A phenylalanine, set in a helix with lysines close by, marks this site on a DUF669 domain-containing protein from the PVC group.

Target sequence: MTEKNTEAFGWDDPIEKGAEFMLLPEGTATFEVLKIERARKEMGKLGTCNVALLSLLVTSDETGESATFVENLPLHRKTQFKLFQFFSSIGMRQHGNDEPFVPNWGKVVGTTGACKIGIREWKGKDGEPHKSNEVVKYLDPPTEADVQNLSF

Starting 65-residue minibinder: MTEEEKYAINYLKENEMTLYDLYRIINKILDDDSPEADALFDVAADILNELETEEDLEKFFEEYQ

Predicted starting complex, target first:
Amino acid sequence: MTEKNTEAFGWDDPIEKGAEFMLLPEGTATFEVLKIERARKEMGKLGTCNVALLSLLVTSDETGESATFVENLPLHRKTQFKLFQFFSSIGMRQHGNDEPFVPNWGKVVGTTGACKIGIREWKGKDGEPHKSNEVVKYLDPPTEADVQNLSF
Amino acid sequence: MTEEEKYAINYLKENEMTLYDLYRIINKILDDDSPEADALFDVAADILNELETEEDLEKFFEEYQ
Repeated sequence: MTEKNTEAFGWDDPIEKGAEFMLLPEGTATFEVLKIERARKEMGKLGTCNVALLSLLVTSDETGESATFVENLPLHRKTQFKLFQFFSSIGMRQHGNDEPFVPNWGKVVGTTGACKIGIREWKGKDGEPHKSNEVVKYLDPPTEADVQNLSF
Repeated sequence: MTEEEKYAINYLKENEMTLYDLYRIINKILDDDSPEADALFDVAADILNELETEEDLEKFFEEYQ
């Protein structure tokens, strides 16, 4: 190993434009929930609300490469469809069941599911464009019929 | 439904937007302060809360107007 860790820097070193991020290609992926944290955050048009912060290990179906995503699940009525989709994706809600449910947040870590991922652009504080991965949609688990359609 | 929301629905219909497009739109415009973004966000959120399949959205657009 060299005397310098290439990922760490000293107090007098310049802060450089963003470290290069691993970007997974857009498409289908699988995820595992590594961690969930409760937070209260300002969420744009949703205002300040409770948010579940998910740390997800996401593996691209296309490349087999993995990256860790941090994804928000706001506890807000305007976006509660994300909550329904997430809990369906990990098997805690049946697809199409519109009945209210109380999530079992204590059982979320270690669950897995499928999702579609994308790349979004955003501007940092310096006005420079940046790209990062996002979960676009959480996917229902495959049905038995879906598996059999793949047999050819 | 407001006139701004009617405009937003027609925009989505004319551009042949899918539910997948709406999921991306929601994330993209969450911090967009423009009044056009407000109406679009409300419509997209309502659709995503009500409709679960692309076929449902296609039927919704066919029946709208």

Structures and outcomes alike come from computation, and none has been checked by experiment.

That phenylalanine is target Phe81, and the binder surrounds it with Tyr23 and Ile26 from helix 2 and Leu48 and Asn49 from helix 3. Each variant is made from the current lead and compared with it, and its substitutions are kept only if it takes over. Residues belong to the binder unless marked as the target's.

## Positions 37 and 52

Problem: What follows from Ala37 to Lys with Glu52 to Asp?

Solution: Predicted binding is far weaker. Ala37 originally grazes target Lys45, and Glu52 forms a salt bridge with target Arg93. The variant cannot be placed reliably, so its contacts offer no explanation.

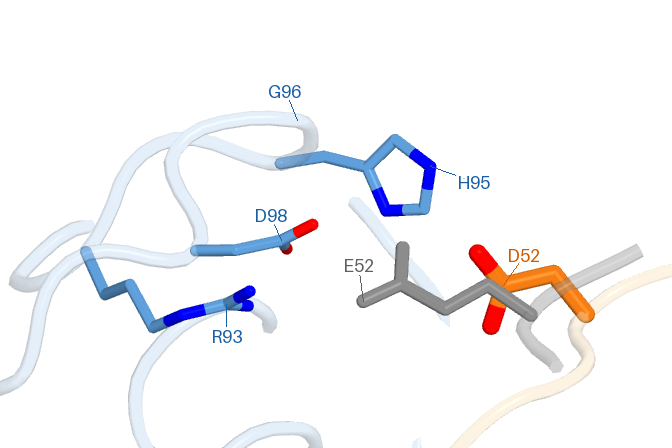
Glu52 to Asp near target Arg93 and Asp98, with the old side chain gray, the new orange and target residues blue. Each close-up shows one of several predicted models, with close polar atoms joined by dashes; the text follows the consensus of the predictions, so the two can differ.

## Position 52

Problem: What does Glu52 to Asp do alone?

Solution: It is predicted to be tolerated, although the shorter loop side chain loses target Arg93. This casts suspicion on Lys37 in the previous variant, perhaps through repulsion from target Lys45.

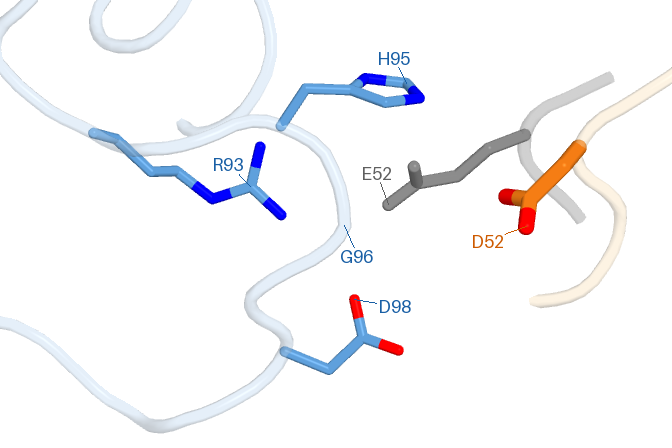
Glu52 to Asp beside target Arg93, His95 and Asp98.

## Position 27

Problem: How does Asn27 to Leu fare in helix 2?

Solution: The predicted effect is negative. Asparagine hydrogen-bonds to target Lys82 and Glu134, whereas leucine only brushes target Glu134 and Val135. This charged patch seems to need a polar partner.

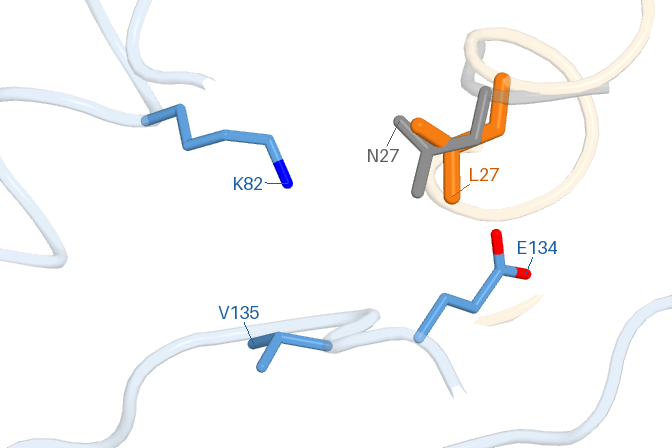
Asn27 to Leu with target Lys82, Glu134 and Val135.

## Position 42

Problem: Does Asp42 to Glu in helix 3 matter?

Solution: Predicted binding is about the same. Either acid pairs with target Lys78, and an added bridge from binder Asp46 to that lysine brings no evident benefit.

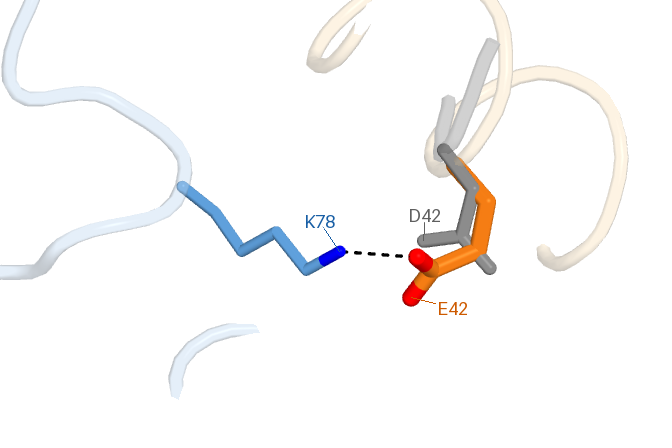
Asp42 to Glu beside target Lys78.

## Position 41

Problem: What comes of Phe41 to Trp in helix 3?

Solution: It is predicted to destabilize the complex. The larger ring keeps target Lys45 and Leu46 and adds target Lys78 and Thr79, but binder Leu30 loses target Leu46. The bulk may disturb neighboring packing.

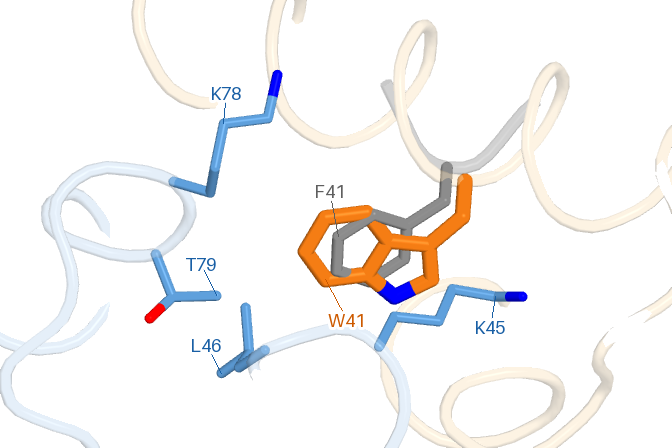
Phe41 to Trp among target Lys45, Leu46, Lys78 and Thr79.

## Position 48

Problem: How does Leu48 to Tyr compare?

Solution: It is far inferior by the score. Leucine rests against target Phe81, while the tyrosine variant finds no dependable binding position. Possibly the larger, polar ring does not fit.

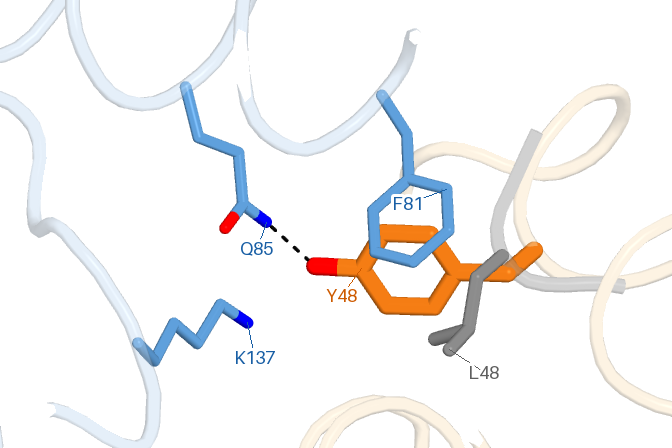
Leu48 to Tyr near target Phe81, Gln85 and Lys137.

## Position 37

Problem: What does Ala37 to Leu do in helix 3?

Solution: Predicted binding is stronger, making this the current lead. Both side chains only graze target Lys45, but the backbone of binder Ser34 now hydrogen-bonds to it. Leucine may help indirectly, by settling the adjoining loop.

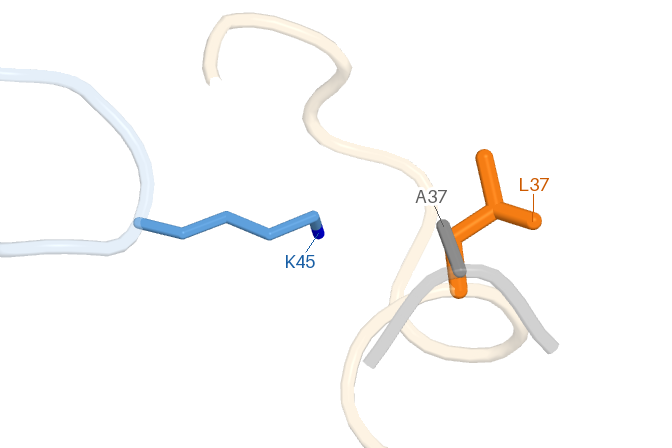
Ala37 to Leu beside target Lys45.

## Position 24

Problem: What happens with Arg24 to Tyr in helix 2?

Solution: The substitution is predicted to be damaging. Arginine forms a salt bridge with target Glu26, while tyrosine makes no lasting contact, suggesting that the positive charge matters.

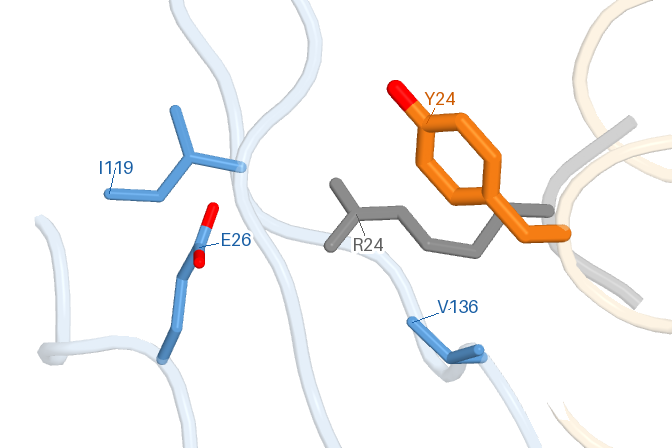
Arg24 to Tyr with target Glu26, Ile119 and Val136.

## Positions 26 and 41

Problem: How do Ile26 to Thr and Phe41 to Leu fare together?

Solution: Predicted binding is weaker. Thr26 keeps target Phe81 and adds a hydrogen bond to target Lys82, but Leu41 gives up target Leu46 and Lys78, retaining only target Lys45. Lost packing is a plausible cause, though neither substitution is isolated.

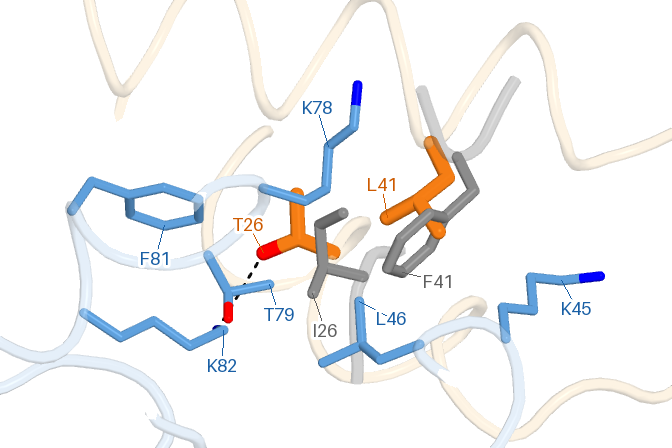
Ile26 to Thr and Phe41 to Leu near target Lys45, Leu46, Phe81 and Lys82.

## Positions 23 and 31

Problem: What results from Tyr23 to Glu with Asp31 to Phe?

Solution: The pair is predicted to be advantageous and joins Leu37 in the current lead. Like tyrosine, Glu23 touches target Phe81 and hydrogen-bonds to target Gln85, but it adds salt bridges to target Lys82 and Lys137. In the loop, Phe31 lies against target Met43 and Gly44, which aspartate hardly reaches. Charge pairing, nonpolar packing or both could explain the gain.

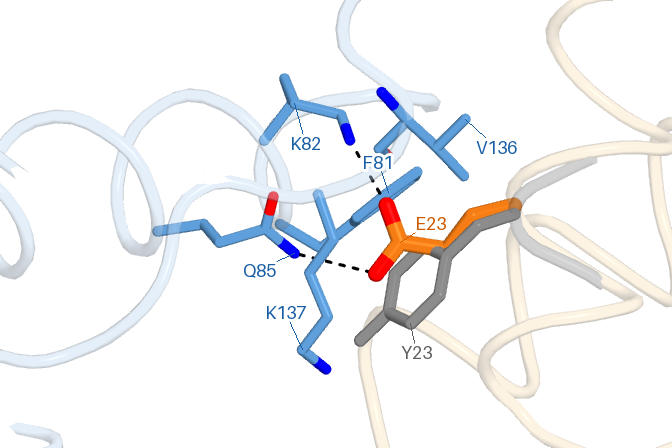
Tyr23 to Glu among target Phe81, Lys82, Gln85 and Lys137.

## Positions 31 and 46

Problem: What about Phe31 to Leu with Asp46 to Asn?

Solution: The predicted effect is neutral. Leu31 keeps target Met43 but loses target Gly44, and neither residue at binder position 46 makes a steady contact. A smaller hydrophobic group may suffice at 31.

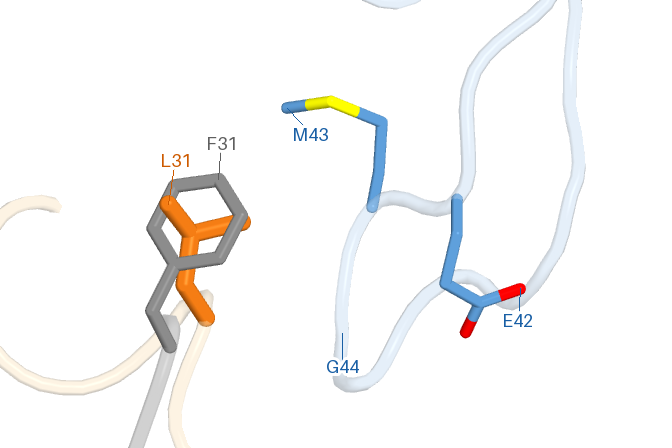
Phe31 to Leu beside target Met43 and Gly44.

## Positions 31 and 49

Problem: Where do Phe31 to Asp and Asn49 to Gln leave the design?

Solution: They are predicted to destabilize the complex greatly. Asp31 trades its packing for a salt bridge to target Arg120. Gln49 still touches target Phe81 but loses asparagine's hydrogen bonds to the backbone of target Arg77, Lys78 and Phe81. The longer amide probably misses that geometry, although both substitutions may contribute.

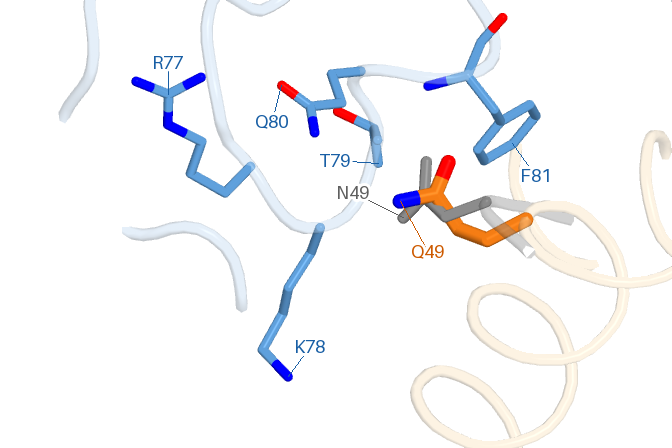
Asn49 to Gln with target Arg77, Lys78 and Phe81.

## Position 20

Problem: How does Tyr20 to Gln perform in helix 2?

Solution: It is inferior by the score. Glutamine keeps target Lys116 and Val136, even hydrogen-bonding to the former, but loses target Lys137. Binder Asn27 also releases target Glu134. The broad ring seems worth more than the new bond.

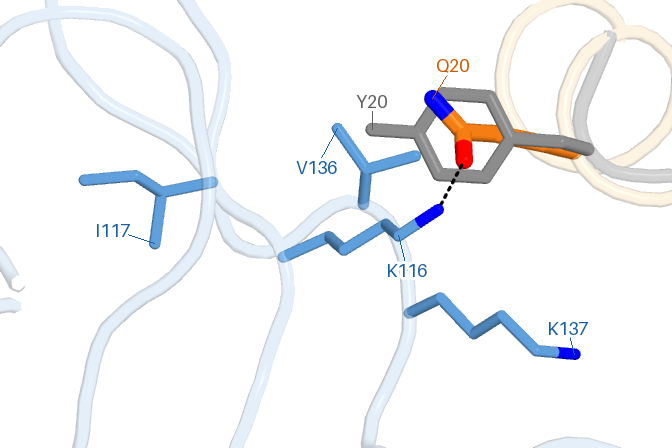
Tyr20 to Gln near target Lys116, Val136 and Lys137.

## Position 29

Problem: What is the effect of Ile29 to Val in helix 2?

Solution: Predicted binding hardly changes. Valine rests on target Lys45, which isoleucine only skims, but the closer contact earns no clear advantage.

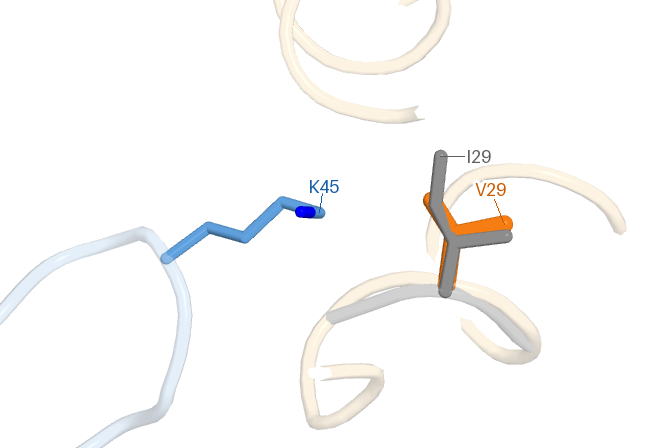
Ile29 to Val beside target Lys45.

## Position 23

Problem: Does Glu23 to Gly matter?

Solution: The predicted effect is negative. Without a side chain, the links to target Phe81, Lys82, Gln85 and Lys137 vanish. Glycine may also loosen helix 2.

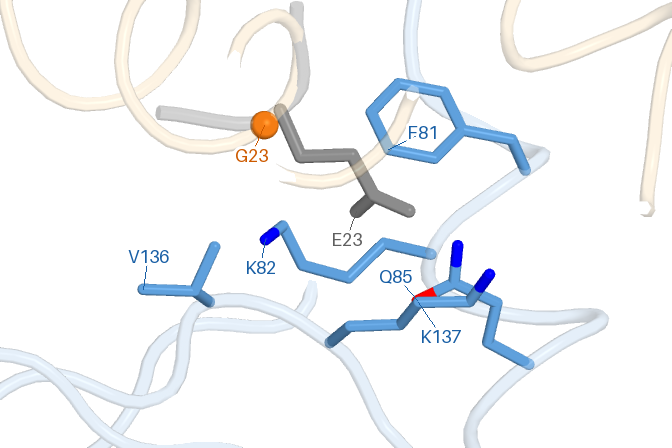
Glu23 to Gly with target Lys82, Gln85 and Lys137.

## Position 23 again

Problem: And Glu23 to Phe?

Solution: Predicted binding is weaker. The ring lies against target Phe81, Gln85, Val136 and Lys137 but cannot form glutamate's salt bridges or hydrogen bond. Packing alone apparently does not replace them.

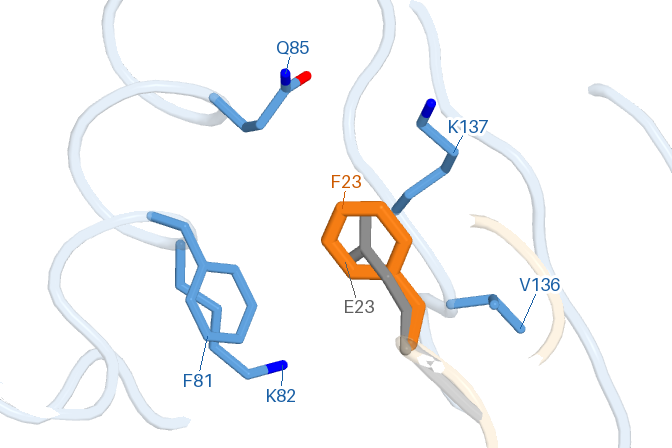
Glu23 to Phe among target Phe81, Gln85, Val136 and Lys137.

## Position 45

Problem: What follows from Ala45 to Glu in helix 3?

Solution: It is predicted to be severely damaging. Both residues touch target Lys78, yet glutamate forms no salt bridge, and binder Asn49 loses its bond to the backbone of target Arg77. Space here is probably tight.

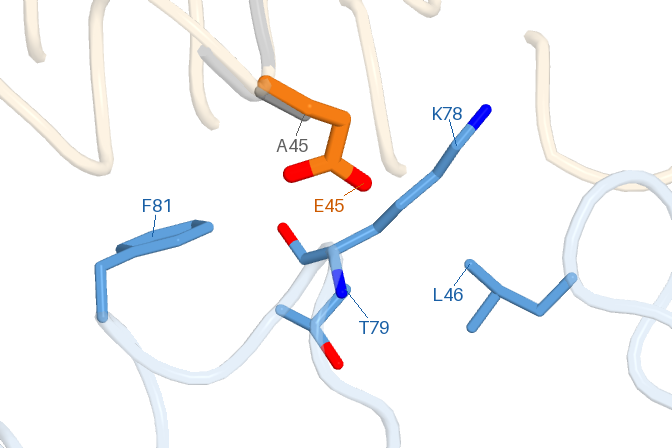
Ala45 to Glu near target Leu46, Lys78 and Phe81.

## Positions 41 and 48

Problem: How does Phe41 to Tyr combine with Leu48 to Met?

Solution: The variant is inferior by the score. Tyr41 retains target Lys45 and Leu46, and Met48 retains target Phe81. Binder Tyr20 and Asn27 lose some packing, but the local contacts leave the result unexplained.

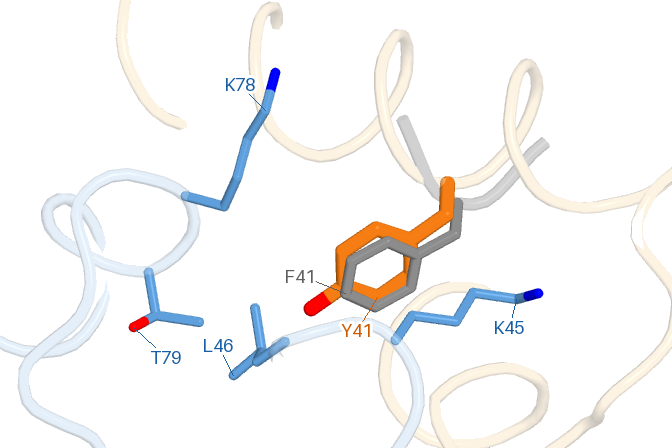
Phe41 to Tyr beside target Lys45 and Leu46.

## Position 34

Problem: What does Ser34 to Asp do in the loop?

Solution: It is predicted to be tolerated, without gain. The hydrogen bond to target Lys45 persists, presumably because it comes from the binder's backbone.

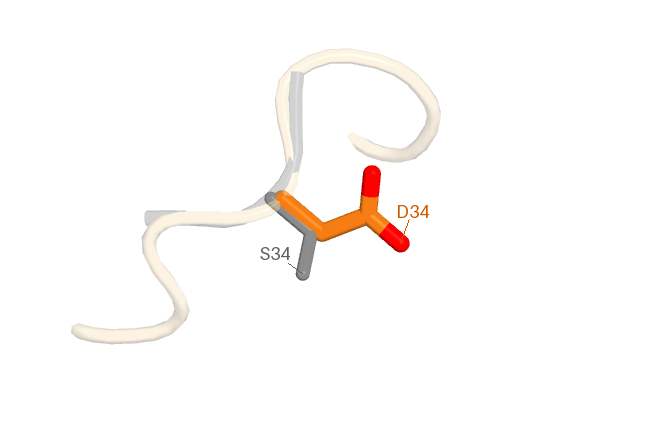
Ser34 to Asp, with no target residue near enough to draw.

## What the predictions favor

The best design carries Ala37 to Leu, Tyr23 to Glu and Asp31 to Phe. Its interface is modelled with confidence, and its predicted binding is far stronger than the starting design's.

Final sequence: MTEEEKYAINYLKENEMTLYDLERIINKILFDDSPELDALFDVAADILNELETEEDLEKFFEEYQ

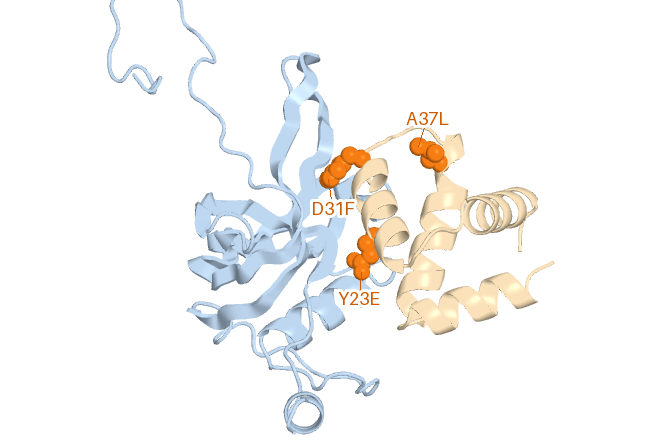
The final complex, with the target pale blue, the binder pale orange and the substituted side chains as orange spheres.

Around target Phe81, the predictions favor leucine at binder position 48, a small alanine at 45 and an asparagine at 49 that reaches the target's backbone. Along helix 2, they favor a ring at 20, an acid at 23 for target Lys82 and Lys137, arginine at 24 for target Glu26, and a polar amide at 27.

Near target Met43 through Leu46, they favor Leu30, Leu37, Phe41 and a hydrophobic residue at 31, while acids at 38 and 42 pair with target Lys45 and Lys78. Binder positions 29, 34, 42, 46 and 52 accept modest changes. The predictions argue against tyrosine at 48, glutamate at 45, resizing Phe41, stripping the polar partners at 23, 24 or 27 and, less certainly, lysine at 37 or glutamine at 49.